# An antibody Fv against the restriction alleviation protein Lar

The target was the restriction alleviation protein Lar from Eubacteriales, or possibly one domain of it. The site consisted mainly of β-strands bearing aromatic and aliphatic side chains, together with neighbouring loops.

Target sequence: MKWLRNLESLSECDKVGSCPFCGSNDTGYNATKVNGDMGYVVIWCNECKKFYVISRAKITEKMKNSQDVPKGIF

Starting Fv, heavy and light variable domains: VH: EVQLVQSGAEVKKPGSSVKVSCKASGGTFRRYPISWVRQAPGQGLEWMGAIIPKFGYANYAQKFQGRVTITADESTSTAYMELSSLRSEDTAVYYCARDFPASGDGHYWGQGTLVTVSS VL: NFMLTQPHSVSESPGKTVTISCTRSSGSIGSNPVQWYQQRPGSAPTTVIYEYNKRPSGVPDRFSGSIDSSSNSASLTISGLKTEDEADYYCQSDHGYMLPWIFGGGTKLTVL

Predicted complex (target, then binder):
Amino acid sequence: MKWLRNLESLSECDKVGSCPFCGSNDTGYNATKVNGDMGYVVIWCNECKKFYVISRAKITEKMKNSQDVPKGIF
Amino acid sequence: EVQLVQSGAEVKKPGSSVKVSCKASGGTFRRYPISWVRQAPGQGLEWMGAIIPKFGYANYAQKFQGRVTITADESTSTAYMELSSLRSEDTAVYYCARDFPASGDGHYWGQGTLVTVSS
Amino acid sequence: NFMLTQPHSVSESPGKTVTISCTRSSGSIGSNPVQWYQQRPGSAPTTVIYEYNKRPSGVPDRFSGSIDSSSNSASLTISGLKTEDEADYYCQSDHGYMLPWIFGGGTKLTVL
Repeated sequence: MKWLRNLESLSECDKVGSCPFCGSNDTGYNATKVNGDMGYVVIWCNECKKFYVISRAKITEKMKNSQDVPKGIF
Repeated sequence: EVQLVQSGAEVKKPGSSVKVSCKASGGTFRRYPISWVRQAPGQGLEWMGAIIPKFGYANYAQKFQGRVTITADESTSTAYMELSSLRSEDTAVYYCARDFPASGDGHYWGQGTLVTVSS
Repeated sequence: NFMLTQPHSVSESPGKTVTISCTRSSGSIGSNPVQWYQQRPGSAPTTVIYEYNKRPSGVPDRFSGSIDSSSNSASLTISGLKTEDEADYYCQSDHGYMLPWIFGGGTKLTVL
């Protein structure tokens, strides 16, 4: 999976890091709780518009940089 | 308390399209998935797809890919499911449903919308 | 992708206990939460159990859910059966939020 390193970085450091497709550092994520501490995470690159959805993940208090998904990503 | 209220029953001809609405009230609409499920007469339940209303991200069951479109309008708290190229086999009750995050009440279901496809 | 298999029908007398099984074809039953829905004729489904064994508000405690890893199944147990429990029951699991829901074929419960 191309986003594996980004998912690890997000989990450990609250940073998505560089886009694995285009190398841009202009990346972001959204973490949303659905049931208790469980929810979904969307990660994206603003340059190339590639994204990934983690459909069931633990949403932790360390996830402090969550943003709404920009228009144009989907 | 969330309630899901669907549009009324429809009778359609083969080859046409139907668009069913699902209005959410009494709760948060935009962030949580809304799923669409159908049930043919005397048959079981079948998932069609889902949407996250705020982002407009939809995903569809492979069986319906290319014929179904799921959308949402945040301003009216309404999700829509449109099924095209209708066949008699699409005669079913169509339900919207959503999960609630922190309450532990599980999925809420709309009342259902009967779509009858007949020549 | 996986399937959930339920018996087509079960029956039992008022006051007794019935168990409806839901067997998963591949992967572990414990990997994806299981819900149970009750559907009376002409009505929408309603949730009686979610996340294997949890009851929504208003569902009587005579409804319970469990899983068994050795048979790779979930079960809905209804004790103290009442005639109003006569309905179709569906188990459901999923692949995650925004991913396909998988339903069992449904079980018709008759209370005689």

Nothing was measured in the laboratory: all structures and outcomes here were computed predictions. Numbering runs sequentially along each chain, without an antibody scheme. Binder residues are labelled heavy or light, and each step was made on and compared with the baseline, the best design up to that point.

## The region around target S55 and R56

Step 1 was light G96R, and predicted affinity turned out much higher. The glycine, in light CDR3, had only grazed target S55 and R56, whereas the arginine formed a backbone-to-backbone hydrogen bond with target S55. The whole pose also shifted. Heavy R31 gained a hydrogen bond to the backbone of target K33, heavy F55 reached target V42, and heavy K54 traded its salt bridge with target D68 for a hydrogen bond to target T32. Light Y97 left target V34 and G39.

Because the arginine bonded through its main chain, the benefit may have come from replacing a flexible glycine more than from adding a charge. This design became the baseline.

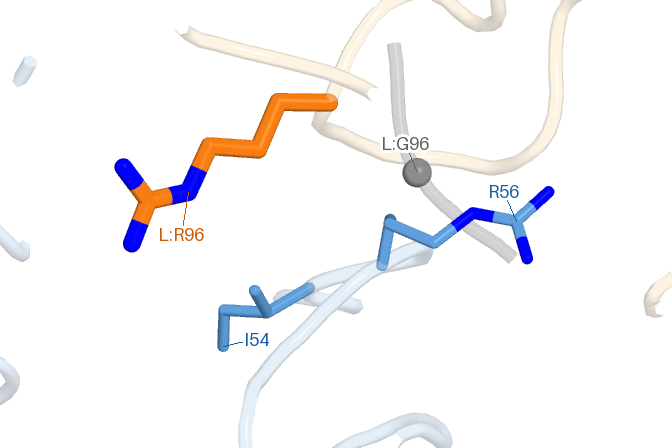
Light G96R near target I54 and R56, with the old binder laid onto the new pose, the old side chain gray, the new one orange and target residues blue. In every panel, a dashed line is a polar contact in that particular model; the text follows the consensus of the predictions, so the two can differ.

In step 2, modelled binding after heavy F100V was greatly reduced. The phenylalanine, in heavy CDR3, had rested against target V34, M38, G39 and R56, while valine kept no lasting contact. Heavy P33 also lost target Y40, and light M98 and L99 lost backbone hydrogen bonds to target S55. Valine was probably too short to fill the ring's place, with consequences for both chains.

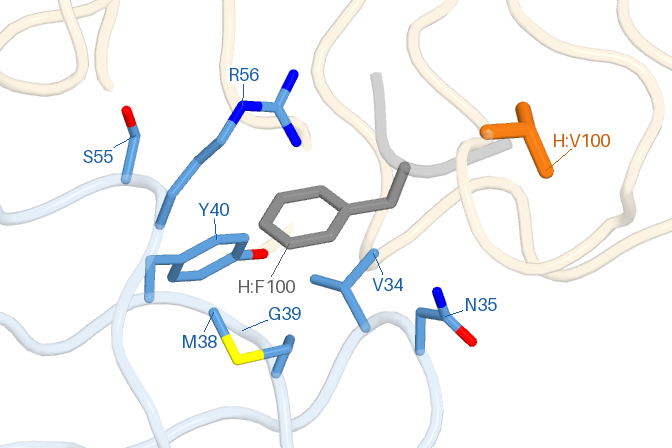
Heavy F100V with target V34, M38, G39 and R56.

The light M98I variant of step 3 was predicted to bind worse. Methionine had lain along target F51, Y52 and V53, with its backbone hydrogen-bonded to target V53 and S55. Isoleucine merely brushed target S55, and a new contact between heavy F100 and target Y40 did not compensate. A flexible, unbranched side chain seemed to follow this strand better than one branched close to the backbone.

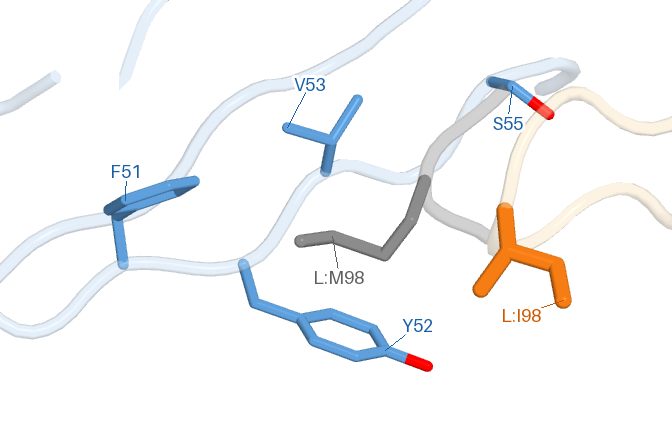
Light M98I beside target F51, Y52, V53 and S55.

Introducing light Y50D in step 4 sharply lowered the computed affinity. This framework tyrosine had made no persistent contact with the target. Aspartate formed a salt bridge with target R56, but light L99 lost its backbone hydrogen bond to target S55. The new ion pair may not have repaid the cost of stripping water from a carboxylate, or the tyrosine may have supported nearby binder loops.

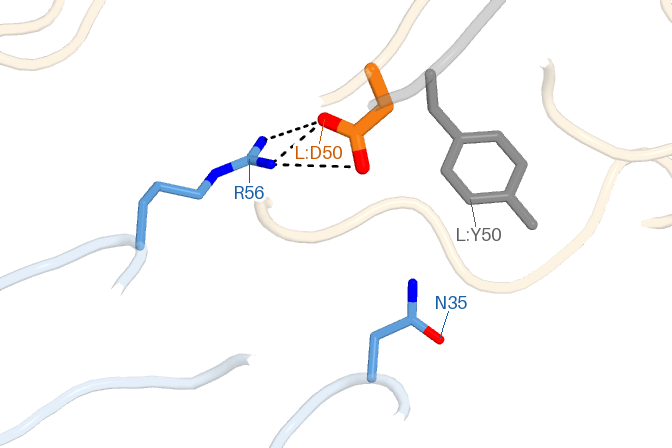
Light Y50D with target N35 and R56.

In step 5, predicted affinity following heavy F100Q came out far lower. Glutamine made a hydrogen bond to the backbone of target S55 but gave up the ring's contacts with target V34, M38, G39 and R56. Backbone hydrogen bonds from heavy P101 to target N35, and from light M98 and L99 to target S55, also disappeared. Taken with the valine result, this suggested that the position needed a broad aromatic surface.

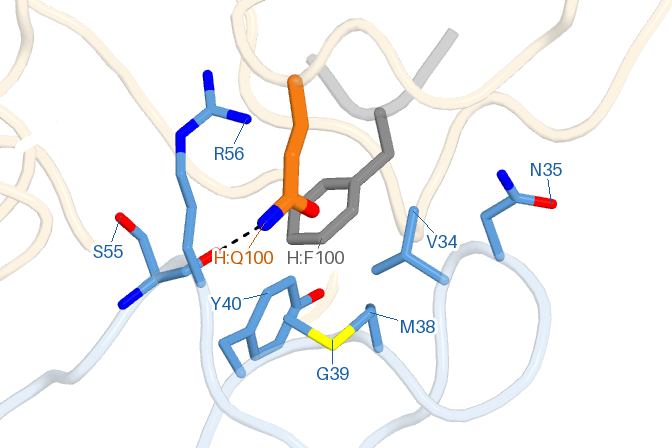
Heavy F100Q with target V34, M38, G39, S55 and R56.

Step 6 brought light L99Y, after which modelled binding fell steeply. Leucine had contributed a backbone hydrogen bond to target S55, and tyrosine held no stable contact. Although heavy F100 gained target Y40, light Y97 lost target I54, and light M98 lost target F51 and Y52. The bulky ring plausibly disturbed how the loop lay against the strand. Light G96R remained the only substitution carried forward.

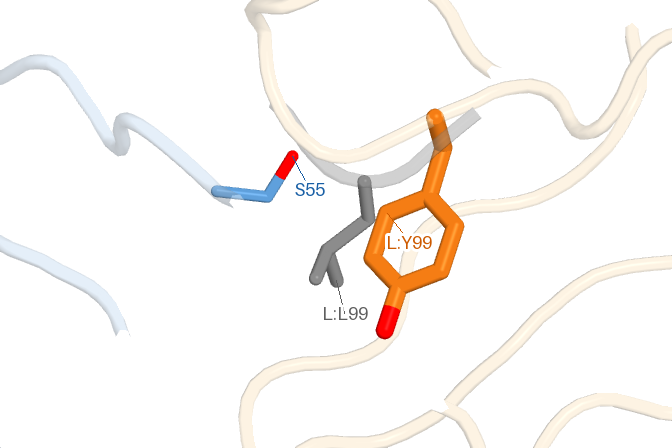
Light L99Y near target S55.

## Heavy CDR1 and CDR2 near target T32 and Y40

The heavy R31F variant of step 7 was expected to bind far worse. Arginine had touched target T32 and made hydrogen bonds to target K33 and Y40, both involving backbone atoms. Phenylalanine retained only the contact with target T32, and light M98 and L99 again lost backbone bonds to target S55. A nonpolar ring apparently could not stand in for a long polar side chain beside exposed backbone.

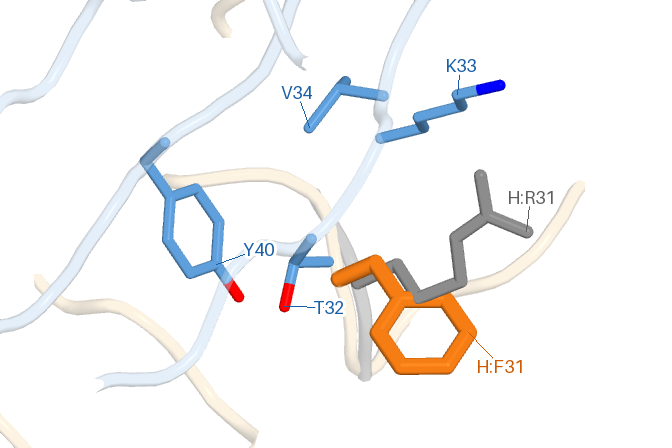
Heavy R31F with target T32, K33, V34 and Y40.

Introducing heavy F55V in step 8 raised the predicted affinity. Phenylalanine had spread over target N30, Y40, V42, V69 and F74, of which valine kept only V69 and F74. Heavy R31 also lost its backbone hydrogen bond to target Y40. These losses did not explain the gain, although a compact hydrophobic group may have fitted more comfortably among the target's rings. Heavy F55V joined the baseline.

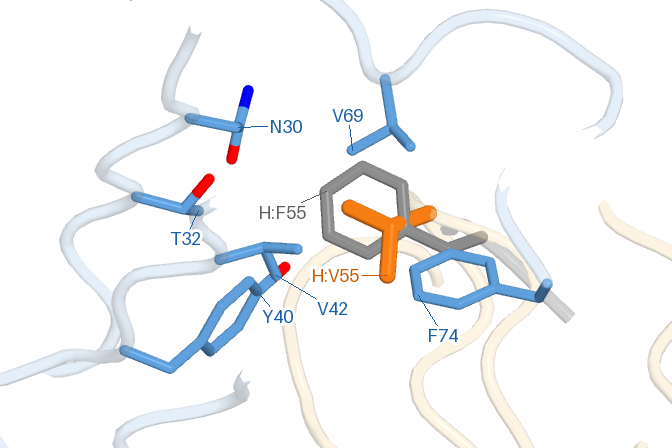
Heavy F55V among target N30, Y40, V42, V69 and F74.

## The CDR3 loops and heavy CDR1

In step 9, computed affinity following heavy S103P was essentially unchanged. Serine had no consistent partner on the target, while proline leaned against target N35. Touching this polar side chain seemed to be worth little, and the serine was kept.

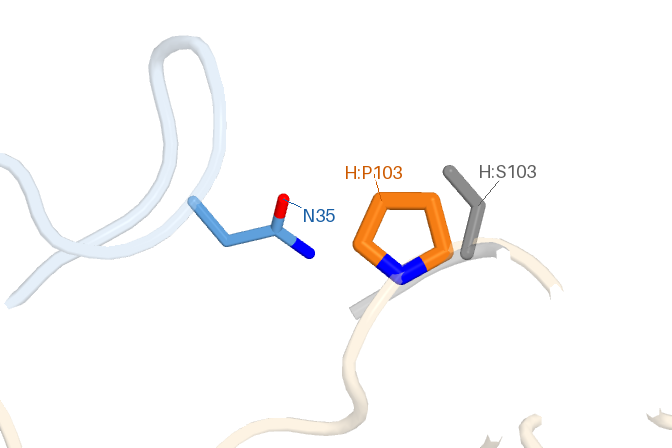
Heavy S103P beside target N35.

After heavy T28N in step 10, predicted binding stayed about the same. Neither threonine nor asparagine engaged the target, so exchanging these small polar residues presumably left the interface as it was. The substitution was not retained.

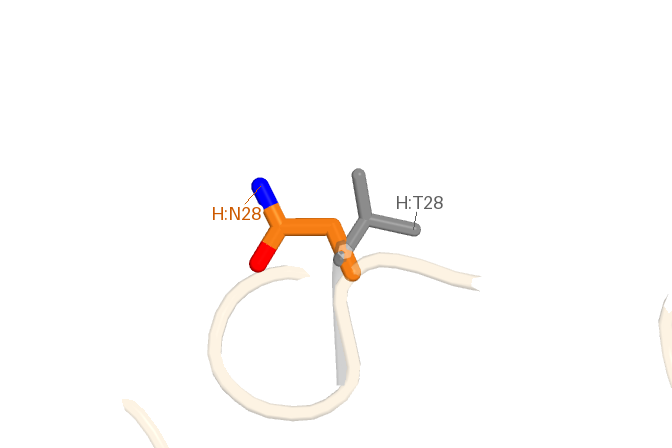
Heavy T28N, with no target residue near enough to be drawn.

The heavy F100Y variant of step 11 was predicted to bind about equally well. Tyrosine preserved the contacts with target V34, M38, G39 and R56 and added hydrogen bonds to the backbone of target G39 and S55. Light R96 gained a main-chain bond with target R56, while light P33 lost touch with that residue. The result supported the need for an aromatic ring. The added bonds may simply have replaced bonds to water, and phenylalanine stayed in the baseline.

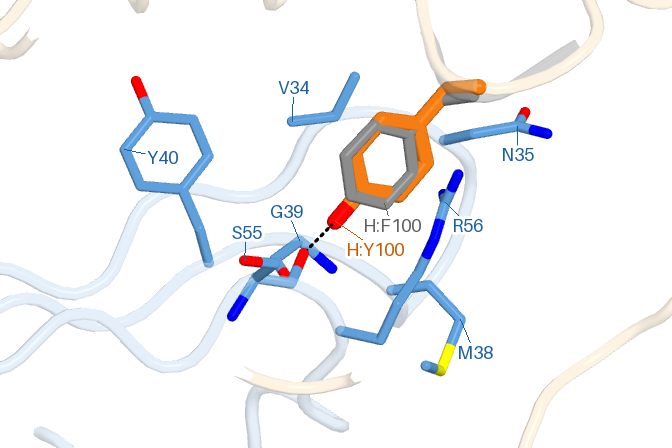
Heavy F100Y with target V34, M38, G39, S55 and R56.

Introducing light L99M in step 12 kept the modelled affinity roughly level. Methionine maintained leucine's backbone hydrogen bond to target S55, and heavy R31 regained its backbone bond to target Y40. The position thus appeared to accept a nonaromatic hydrophobic residue of similar size, though it had not accepted tyrosine. Leucine was kept.

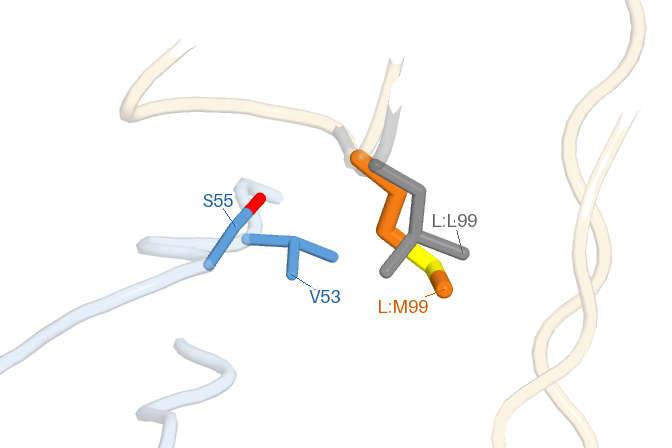
Light L99M near target V53 and S55.

## Heavy CDR2 and the CDR3 loops

Step 13 combined heavy I52L with heavy A102S, and predicted affinity turned out higher. Leucine sat against target Y40 as isoleucine had, and serine, like alanine, only skimmed target N35. The gains lay elsewhere: heavy V55 reached target Y40, and light H95 formed a backbone hydrogen bond to target S55. The interface may have settled more closely, but neither substitution could be credited alone. Both entered the baseline.

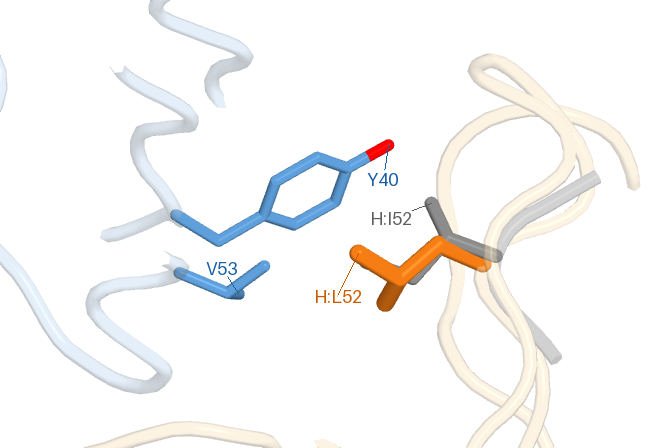
Heavy I52L with target Y40 and V53.

In step 14, modelled binding after the paired reversions heavy L52I and light R96G was greatly reduced. In the baseline, heavy L52 had contacted target Y40 and light R96 had bonded through its backbone to target S55. The variant could not be placed reliably on the target, so its contacts were unknown. The loss agreed with step 1, though the effects of the two reversions could not be separated.

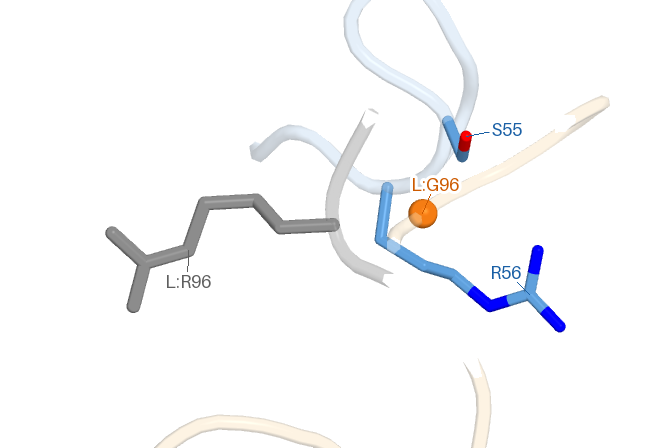
Light R96G near target S55 and R56, with the variant laid onto the earlier design's pose.

The heavy L52F variant of step 15 was predicted to bind worse. Phenylalanine met target Y40 just as leucine had, but light M98 lost its backbone hydrogen bond to target S55. A larger, stiffer side chain here may have altered how the light chain sat on the target.

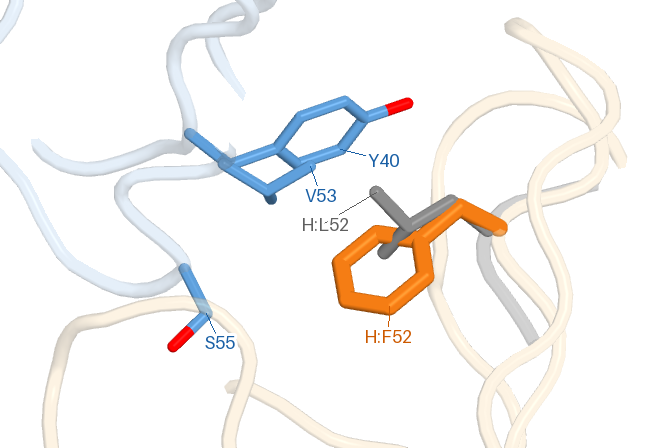
Heavy L52F with target Y40, V53 and S55.

Introducing heavy V55K together with light H95A in step 16 lowered the expected affinity drastically. Valine had nestled against target Y40, V69 and F74, and histidine had made a backbone hydrogen bond to target S55. No trustworthy arrangement of the new complex emerged. A charge in a hydrophobic patch would be costly, and alanine might have reshaped light CDR3, so either or both could have been responsible.

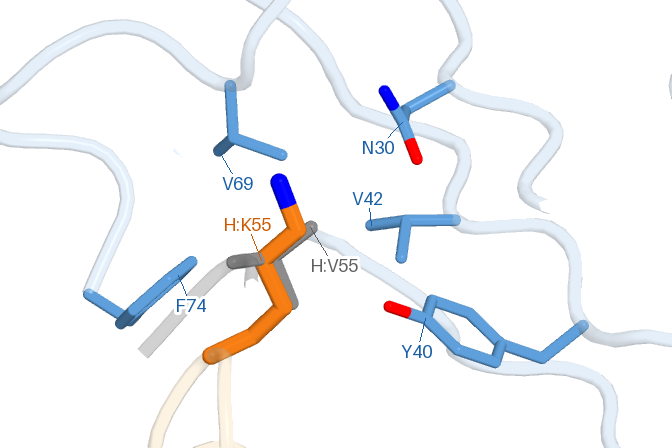
Heavy V55K among target N30, Y40, V42, V69 and F74.

In step 17, computed affinity following heavy L52Y was far lower. Tyrosine kept leucine's contact with target Y40, but heavy P33 lost target V34, and both light M98 and L99 lost backbone bonds to target S55. As with phenylalanine, the ring probably crowded the site, and the hydroxyl may have added to the strain.

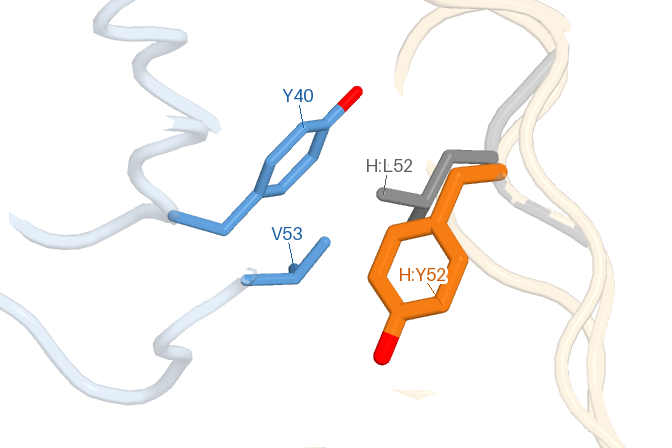
Heavy L52Y with target Y40 and V53.

After the reversion heavy V55F in step 18, predicted binding was reduced. Phenylalanine kept valine's contacts with target Y40, V69 and F74 and added target N30, while light Y97 gained target L7. As in step 8, the smaller residue did better despite touching less of the target, which suggested that fit mattered more than reach. Valine stayed.

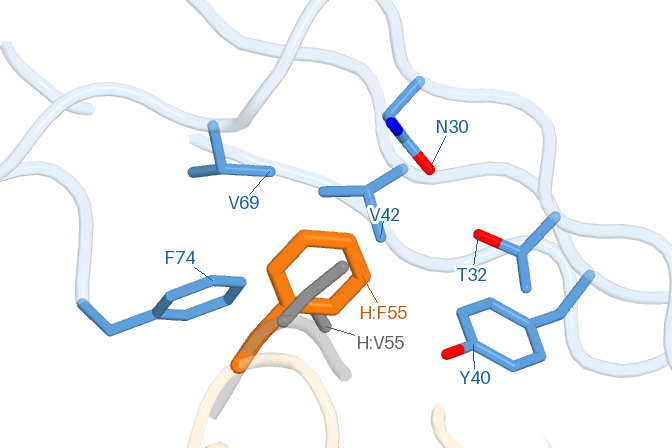
Heavy V55F among target N30, Y40, V42, V69 and F74.

## The interface as a whole

The best design was that of step 13, carrying light G96R and heavy I52L, F55V and A102S. It was predicted to bind far better than the starting Fv, and its interface was modelled with confidence.

Final design: VH: EVQLVQSGAEVKKPGSSVKVSCKASGGTFRRYPISWVRQAPGQGLEWMGAILPKVGYANYAQKFQGRVTITADESTSTAYMELSSLRSEDTAVYYCARDFPSSGDGHYWGQGTLVTVSS VL: NFMLTQPHSVSESPGKTVTISCTRSSGSIGSNPVQWYQQRPGSAPTTVIYEYNKRPSGVPDRFSGSIDSSSNSASLTISGLKTEDEADYYCQSDHRYMLPWIFGGGTKLTVL

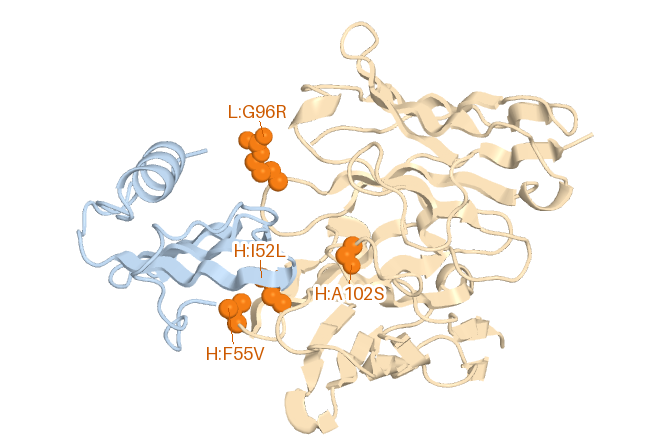
The final complex, with the target pale blue, the binder pale orange and the side chains that differ from the start as orange spheres.

The predictions favored a light CDR3 that met the target through its main chain, with light H95, R96, M98 and L99 bonded to target S55, and light M98 also to target V53. They preferred arginine to glycine at light 96, methionine to isoleucine at light 98, and leucine or methionine to tyrosine at light 99. Light Y97, light M98 and heavy Y57 covered the hydrophobic strand from target F51 to I54, while heavy D99 and light D94 paired with target R56.

On the heavy chain, the predictions favored an aromatic ring at position 100, over target V34, M38, G39 and R56. Around target Y40 they preferred aliphatic residues, leucine at heavy 52 and valine at heavy 55, to aromatic ones. They also argued against phenylalanine in place of heavy R31 and aspartate in place of light Y50, although neither original residue was a steady contact in the final complex. Across the interface, they tended to penalize substitutions that broke the light chain's backbone bonds to target S55, even when a new contact was gained in exchange.